The starting design is an antibody Fv, a heavy chain (HC) paired with a light chain (LC), modelled against bacterial translational initiation factor 1. Nothing here comes from experiment: the structures and the effects on binding are all computed.

Target: MEIFGGIVERGEVSQVHQDGYIISSLDRNGIITRPIKPVGTESYKAGDRVYYFIFNDGTGRIICGM

Starting design: VH: EVQLQQSGAELVRAGSSVKMSCKASGYTFTDYYMNWVKQRPGQGLEWIGYIDPENGNTKYNEKFKGKTTLTVDKSSSTAYMQLRSLTSEDSAVYFCARTSDYDSDDYFGYWGQGTTLTVSS VL: DIQMTQTTSSLSASLGDRVTISCRASQDIFNYLNWYQQKPDGTVKLLIYYSNKLQSGVPSRFSGSGSGTDYSLTISNLEQEDIATYFCQQKVVAPYTFGGGTKLEIK

Here is the predicted structure of the unmutated complex.
Amino acid sequence: MEIFGGIVERGEVSQVHQDGYIISSLDRNGIITRPIKPVGTESYKAGDRVYYFIFNDGTGRIICGM
Amino acid sequence: EVQLQQSGAELVRAGSSVKMSCKASGYTFTDYYMNWVKQRPGQGLEWIGYIDPENGNTKYNEKFKGKTTLTVDKSSSTAYMQLRSLTSEDSAVYFCARTSDYDSDDYFGYWGQGTTLTVSS
Amino acid sequence: DIQMTQTTSSLSASLGDRVTISCRASQDIFNYLNWYQQKPDGTVKLLIYYSNKLQSGVPSRFSGSGSGTDYSLTISNLEQEDIATYFCQQKVVAPYTFGGGTKLEIK
Repeated sequence: MEIFGGIVERGEVSQVHQDGYIISSLDRNGIITRPIKPVGTESYKAGDRVYYFIFNDGTGRIICGM
Repeated sequence: EVQLQQSGAELVRAGSSVKMSCKASGYTFTDYYMNWVKQRPGQGLEWIGYIDPENGNTKYNEKFKGKTTLTVDKSSSTAYMQLRSLTSEDSAVYFCARTSDYDSDDYFGYWGQGTTLTVSS
Repeated sequence: DIQMTQTTSSLSASLGDRVTISCRASQDIFNYLNWYQQKPDGTVKLLIYYSNKLQSGVPSRFSGSGSGTDYSLTISNLEQEDIATYFCQQKVVAPYTFGGGTKLEIK
């Protein structure tokens, strides 16, 4: 079993959902997140570029806009 | 009542350009992205791209980059799509479609009636 | 790009029948799967969003199910007005892609 804290990546907001944002990875082709929320209070729109992180269990947060 | 009224059918010559329109009413035009969709007979539906009417920012399906230009006129609540260097492959029905609610963009909730484009040799 | 596949391109059924239309995604789309109806006159409307949520004004005989990569639209008690082509769509990552459509005819 791999021991792994998580990854920090660049992403683009793919979809705005009531429970959070779907982020499409700019660093790993074809990878998308489940809905995740920002660490701060900023709002985003589809097409916005962000820094975000994801842990092995699929949880994560948007760090900030790029 | 949200409505998207598209411009009428077009018959144009290969090699030329065409610009079609989608006039929005019944909502605040700049609050929602406008999408465009192509339908050729037997080929189903293809997403072309979207435009944010507030600032003009666009995203295109790579397949349509170079072919298509999306613009808006805020004062008339109208979105436009221009197709250039027309070929027979561009003959299709083109739809405009608005995203869902202002706090979600999960689906295309409202569709125009479609504009039929026929490209002649 | 996420490929959406509707294996059945056309389907015939009788009034009152129960019909199921399938849609498969090339990867997990997390239930961000929509169903659209296109009537013979060309008009398109949304039926189902987020895999199984019914759009306002759509008859309850329409329902959606599925998760992961496999999704279905079910029409129970088929009516004449249900003659249409049905498209699935993923809207989770651009380009937002549609299935090839399933044309429904009434015998």

Numbering is sequential along each chain. Antibody residues carry HC or LC, and unlabelled residues belong to the target.

The Fv sits across the target strand running from Glu12 to His17. LC Val92, LC Val93 and LC Tyr96 hydrogen-bond to Ser14, and HC Asp105 and HC Asp106 to Val16 and Gln15, respectively. LC Phe30 rests on Ile32, while LC Tyr32 lies against Gln15, His17, Ile22 and Pro35. HC Tyr33 covers Lys45 and Ala46, and salt bridges join HC Asp52 to Lys45 and HC Lys59 to Glu12.

Each variant is made from the template, the best design so far, and compared with it.

## Variant 1: CDR-H3 and CDR-L1

HC D105V with LC Y32N gives a poorer predicted binder, and the starting design remains the template. HC Asp105 hydrogen-bonds to the Val16 backbone, and the LC Tyr32 ring spans Gln15, His17, Ile22 and Pro35. Valine removes a charge and asparagine covers less surface, but the variant cannot be placed reliably, leaving the cause open.

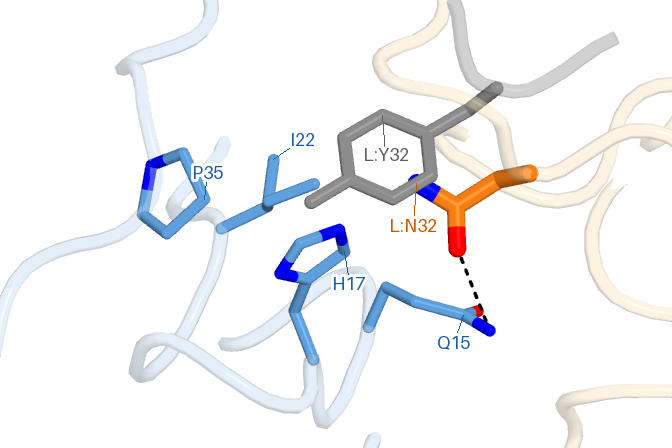
LC Y32N beside Gln15, His17, Ile22 and Pro35, with the old side chain gray, the new one orange and the target blue. Here and below, any dashes link polar atoms that lie close in one sampled model; the discussion ignores those that don't recur across predictions.

## Variant 2: CDR-H3, CDR-L1 and CDR-L3

The calculation favors HC D103N, HC F108K, LC Y32S and LC K91R, which together form the new template. LC Ser32 trades the ring's broad contact for a hydrogen bond to Gln15. LC Phe30 now reaches Ile22 and Pro35 and bonds to His17 through its backbone, perhaps using the vacated space, while HC Asp105 lets go of Val16.

HC Asn103 and LC Arg91 only graze the target, as their predecessors did, and HC position 108 stays clear of it. No single edit can be credited.

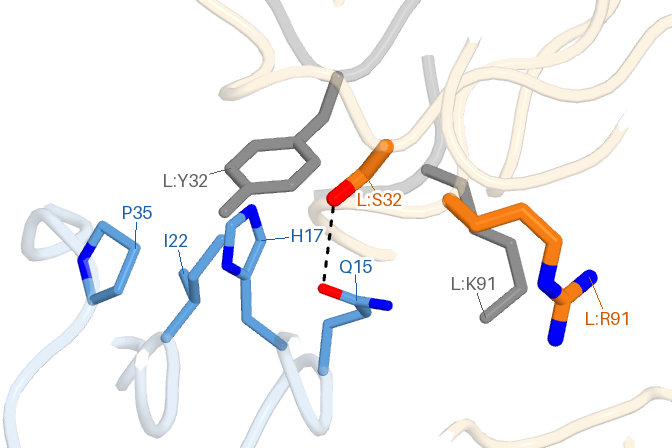
LC Y32S and LC K91R with Gln15, His17, Ile22 and Pro35.

## Variant 3: a pair in CDR-L3

LC V92T plus LC Y96A is strongly disfavored by the calculation. In the template both positions hydrogen-bond to Ser14, and LC Val92 also leans on Ile22. Threonine puts a hydroxyl by that hydrophobic residue, and alanine lacks tyrosine's reach and hydroxyl. Either could explain why no dependable pose emerges.

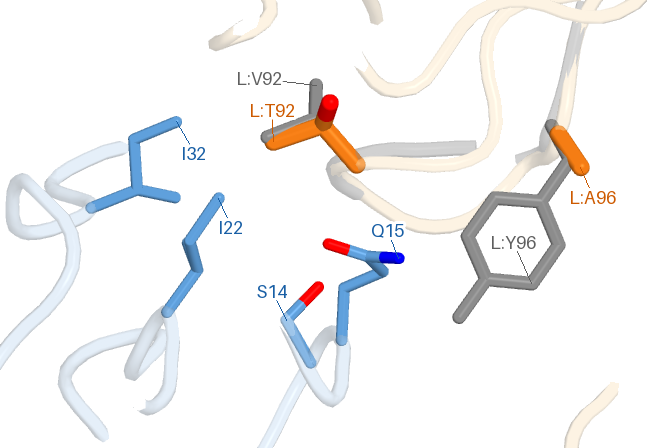
LC V92T and LC Y96A, overlaid on the template's pose, near Ser14, Gln15, Ile22 and Ile32.

## Variant 4: aromatic exchanges

Combining HC Y50F with LC Q27W, F30D and Y50F yields a much poorer predicted binder, of uncertain orientation. HC Tyr50, in CDR-H2, loses the hydroxyl available for its bond to the Gly47 backbone. Aspartate replaces the LC Phe30 ring with a charge, probably a bad match for Ile22 and Pro35. LC Gln27 (CDR-L1) and LC Tyr50 (CDR-L2) have only glancing contacts to lose.

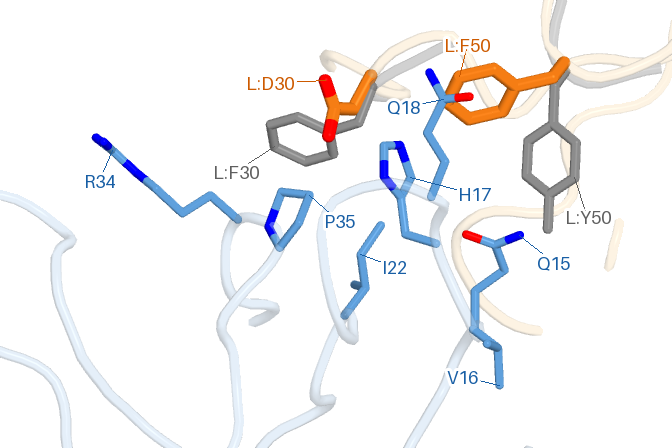
LC F30D and LC Y50F, superimposed on the template's pose, with His17, Gln18, Ile22 and Pro35.

## Variant 5: CDR-H3, CDR-L2 and CDR-L3

HC D105E, LC N52S and LC R91Y leave predicted binding about level, so the template stays. The first two positions make no lasting target contact before or after. LC Tyr91 lies against Gln15, which arginine only brushes, but the added contact brings no evident net gain.

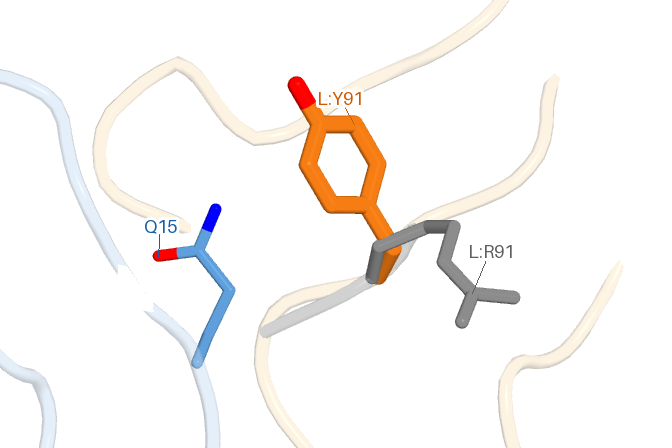
LC R91Y next to Gln15.

## Variant 6: leucines and an alanine

The calculation strongly disfavors HC D52L with LC F30L and R91A. Leucine cannot keep the salt bridge from HC Asp52, in CDR-H2, to Lys45, nor offer the flat face that LC Phe30 presents to His17, Ile22, Arg34 and Pro35. LC Arg91 has little contact to give up. With the pose unresolved, these explanations remain inferences.

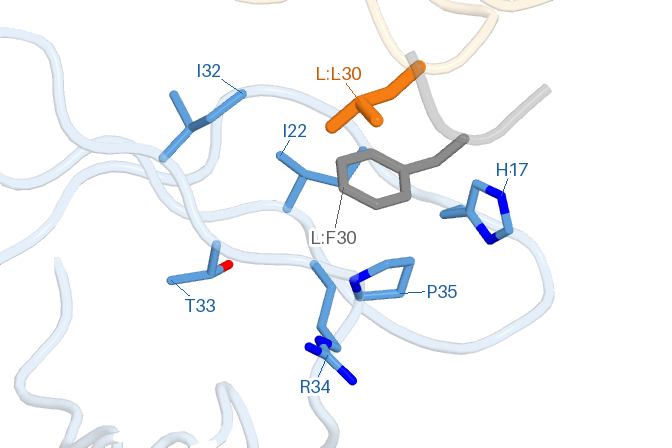
LC F30L among His17, Ile22, Arg34 and Pro35.

## Variant 7: two LC tyrosines

With LC Y50F and Y96L, the design is a poorer predicted binder and has no trustworthy pose. LC Tyr50 merely skims His17 and Gln18, whereas LC Tyr96 hydrogen-bonds to the Ser14 backbone. Leucine's side chain cannot do that, making it the likelier cause.

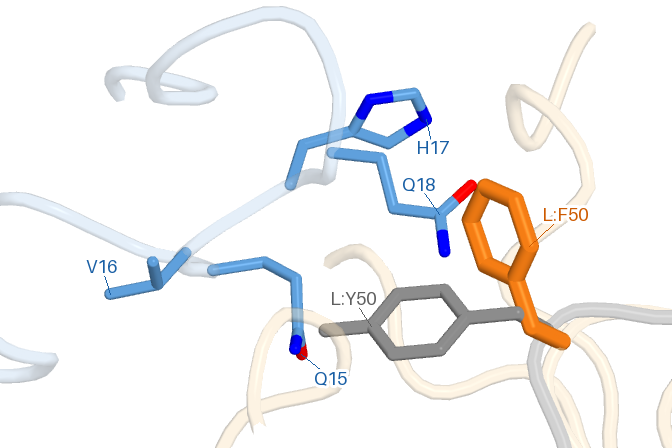
LC Y50F alongside Gln15, Val16, His17 and Gln18.

## Variant 8: CDR-L1 and CDR-L3

LC F30L and V93L make a far poorer predicted binder. Both keep hydrophobic character but alter shape: LC Phe30 loses its ring, and LC Val93, which rests on Ile32, grows longer. The placement is uncertain, but the result suggests that hydrophobicity alone is not enough here.

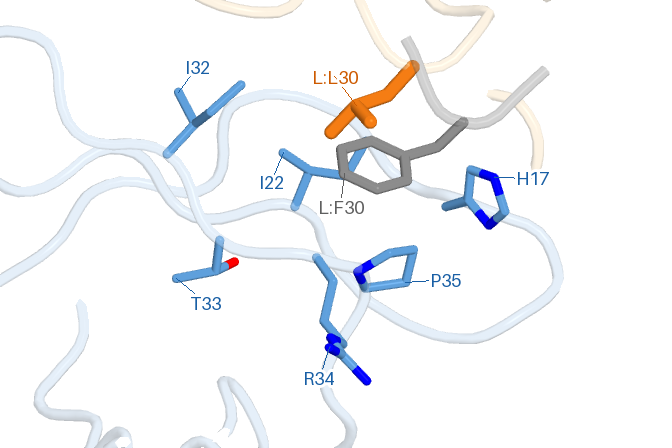
LC F30L with Ile22, Ile32, Arg34 and Pro35.

## Variant 9: CDR-H2, CDR-L1 and CDR-L2

HC D52L, joined by LC F30H, S32T and Y50K, is heavily disfavored by the calculation. The charge pairing with Lys45 goes, and a smaller, more polar ring replaces LC Phe30. Threonine adds a methyl where LC Ser32 bonds to Gln15, and lysine brings a charge near His17. Without a reliable pose, these effects cannot be separated.

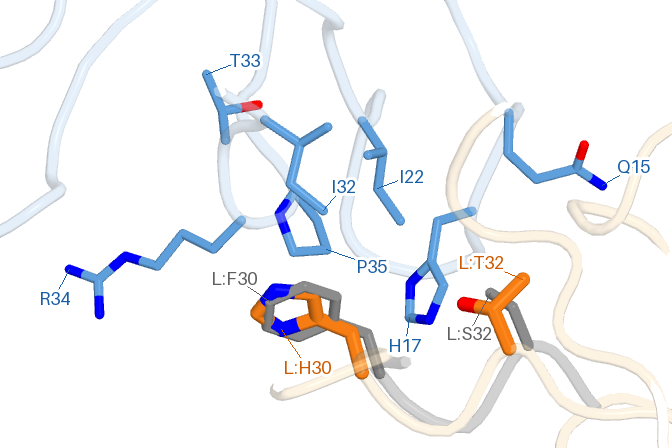
LC F30H and LC S32T near Gln15, His17, Ile22 and Pro35.

## Variant 10: across the LC loops

The set LC F30L, S32Y, Y50F and R91P is a much poorer predicted binder, with no settled orientation. Tyrosine returns to LC position 32 in place of the serine bonded to Gln15, but the neighboring LC Phe30 ring is gone. Proline may also distort CDR-L3 just before the residues that hold Ser14.

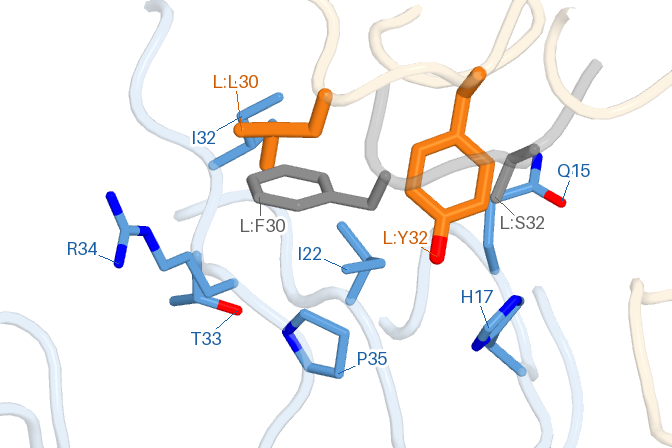
LC F30L and LC S32Y with Gln15, His17, Ile22 and Pro35.

## Variant 11: CDR-H2 and CDR-L2

HC E54D with LC Y50F is favored by the calculation and becomes the template. HC Asp54 only brushes Lys45, as glutamate did, while LC Phe50 turns a glancing contact into close packing against His17 and Gln18. Elsewhere, HC Tyr102 settles on Gln15 and pairs backbones with Val16, and the LC Arg91 backbone bonds to Gln15.

A closer fit along the strand plausibly explains the gain. It also suggests that the earlier variants containing LC Y50F suffered from their other edits.

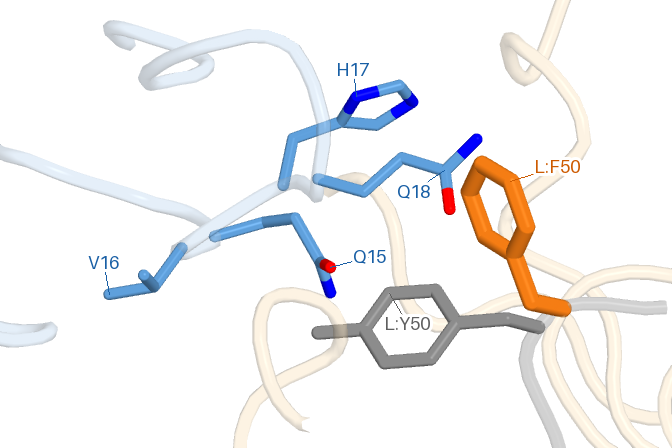
LC Y50F facing Gln15, Val16, His17 and Gln18.

## Variant 12: basic side chains

The calculation strongly disfavors HC Y33R and D52R with LC F30K and F50Y, and finds no dependable pose. HC Tyr33, in CDR-H1, covers Ala46 and bonds to its backbone, while HC Asp52 pairs with Lys45. Arginines there could repel Lys45, as LC Lys30 could repel Arg34. LC F50Y restores a hydroxyl by His17 and Gln18.

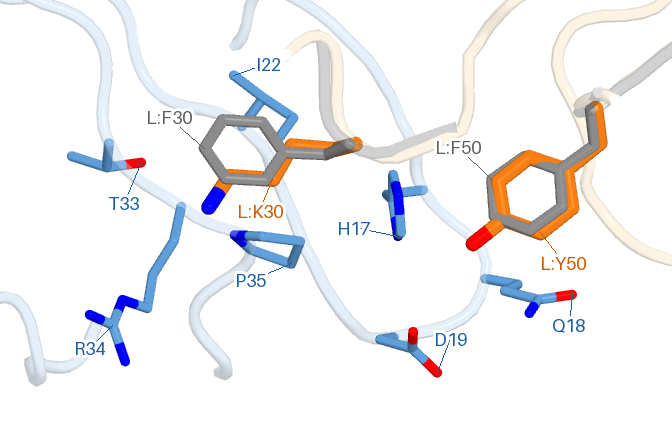
LC F30K and LC F50Y, laid over the template's pose, with His17, Gln18, Arg34 and Pro35.

## Variant 13: methionines and a histidine

HC Y102M with LC F30M and K53H produces a far poorer predicted binder whose position is uncertain. Flexible chains replace the rings of HC Tyr102 (CDR-H3), against Gln15 and His17, and LC Phe30, against Ile22, Arg34 and Pro35. Histidine may also be too short to keep the bond from LC Lys53 (CDR-L2) to Gln18.

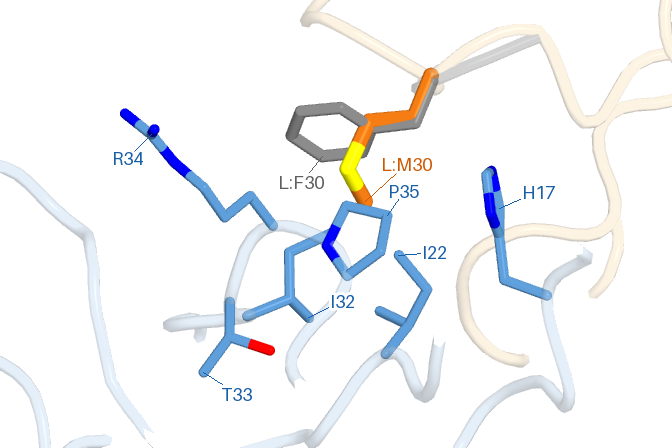
LC F30M, overlaid on the template's pose, beside Ile22, Arg34 and Pro35.

## Variant 14: two edits per chain

HC D52R and N103F, together with LC K53H and V92S, are strongly disfavored by the calculation. The charge facing Lys45 is reversed, a bulky ring replaces HC Asn103 against Val16, and the bond to Gln18 is put at risk. Serine offers Ile22 and Ile32 less hydrophobic surface than LC Val92. No reliable pose shows which matters most.

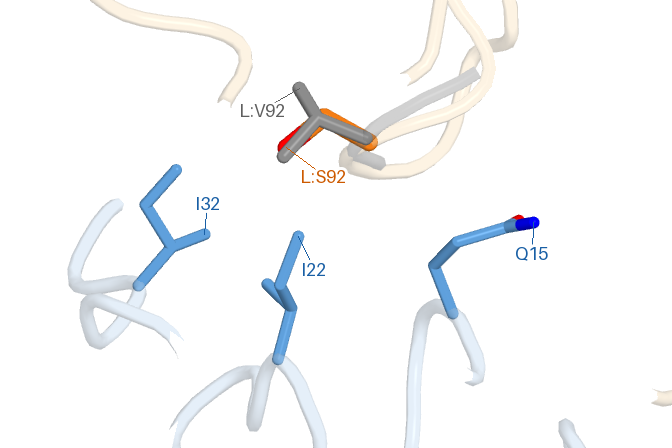
LC V92S near Gln15, Ile22 and Ile32.

## Variant 15: CDR-H2 and CDR-L3

Pairing HC K59H with LC Y96L gives a much poorer predicted binder, again without a clear placement. Histidine, shorter and mostly neutral, is ill suited to the salt bridge HC Lys59 makes with Glu12. Leucine gives up the side-chain bond to Ser14. Both ends of this short stretch probably lose their hold.

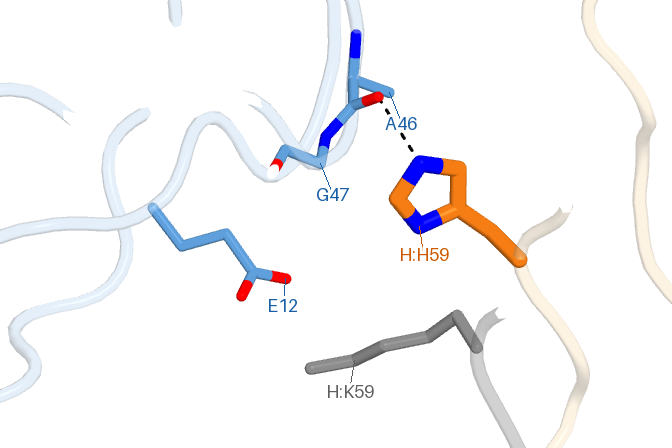
HC K59H with Glu12, Ala46 and Gly47.

## Variant 16: three hydroxyls

HC N103S with LC F30Y and F50Y is a far better predicted binder and takes over as the template. LC Tyr30 keeps an aromatic ring against Ile22, Arg34 and Pro35. Its backbone bond to His17 disappears, but LC Ser32 now bonds to that residue. LC Tyr50 holds His17 while easing off Gln18, and HC Ser103 only skims Val16, His17 and Gln18, where asparagine pressed on Val16.

These modest shifts do not fully explain so large a gain, and no edit is isolated.

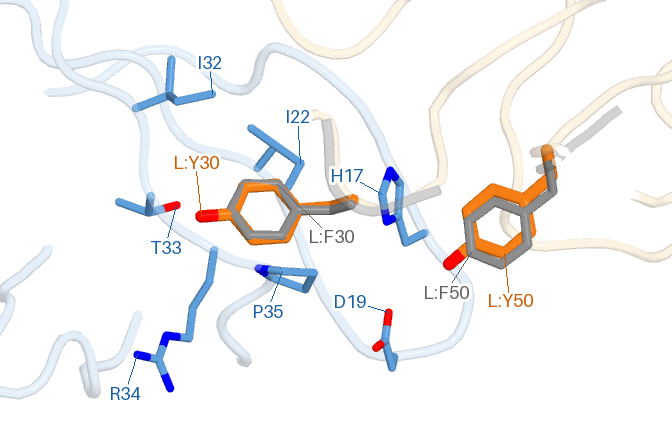
LC F30Y and LC F50Y with His17, Ile22, Arg34 and Pro35.

## Variant 17: two basic residues

HC K59A with LC R91H is strongly disfavored by the calculation, so neither is kept. Alanine loses the Glu12 salt bridge and makes no lasting target contact. LC His91 only grazes Gln15, without the backbone hydrogen bond that arginine makes. Either loss could contribute, though both variants that remove HC Lys59 fare badly.

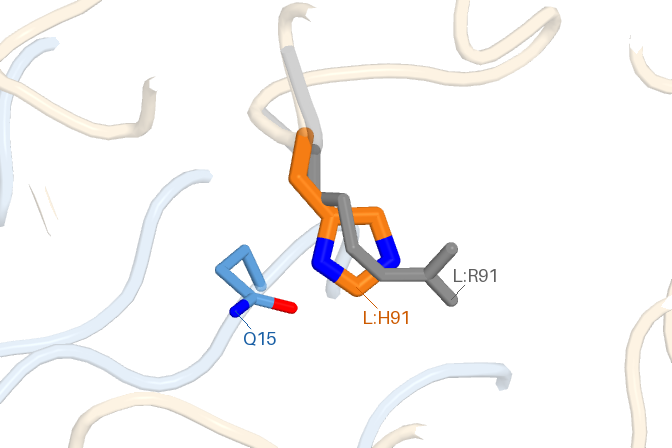
LC R91H beside Gln15.

## What the target wants

Variant 16 is the best design overall, a far better predicted binder than the start, with a confidently modelled interface. It carries HC E54D, D103S and F108K, and LC F30Y, Y32S and K91R.

Final design: VH: EVQLQQSGAELVRAGSSVKMSCKASGYTFTDYYMNWVKQRPGQGLEWIGYIDPDNGNTKYNEKFKGKTTLTVDKSSSTAYMQLRSLTSEDSAVYFCARTSDYSSDDYKGYWGQGTTLTVSS VL: DIQMTQTTSSLSASLGDRVTISCRASQDIYNSLNWYQQKPDGTVKLLIYYSNKLQSGVPSRFSGSGSGTDYSLTISNLEQEDIATYFCQQRVVAPYTFGGGTKLEIK

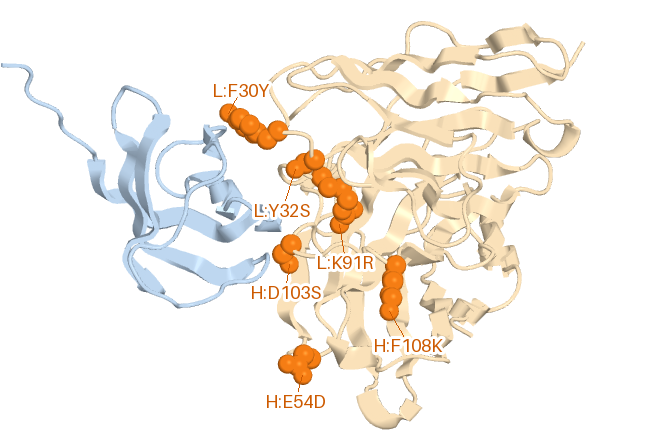
The final complex, with the target pale blue, the binder pale orange and side chains that differ from the start as orange spheres.

The predictions favor hydrogen bonds along the target's central strand: LC Val92 and LC Tyr96 to Ser14, the LC Arg91 backbone to Gln15, the HC Tyr102 backbone to Val16, and a small LC Ser32 to His17. They favor a six-membered aromatic ring at LC position 30, over Ile22, Arg34 and Pro35, with more rings at LC position 50 and HC position 102 against His17. Compact valines at LC positions 92 and 93 suit Ile32, and HC Tyr33 suits Ala46. Complementary charges complete the interface, with HC Asp52 opposite Lys45 and HC Lys59 opposite Glu12.

Since edits always come in groups, the cautions rest on recurring patterns. The predictions argue against breaking either salt bridge, replacing LC Tyr96 with an aliphatic residue, making LC position 92 polar, or putting an aliphatic, charged or histidine side chain at LC position 30.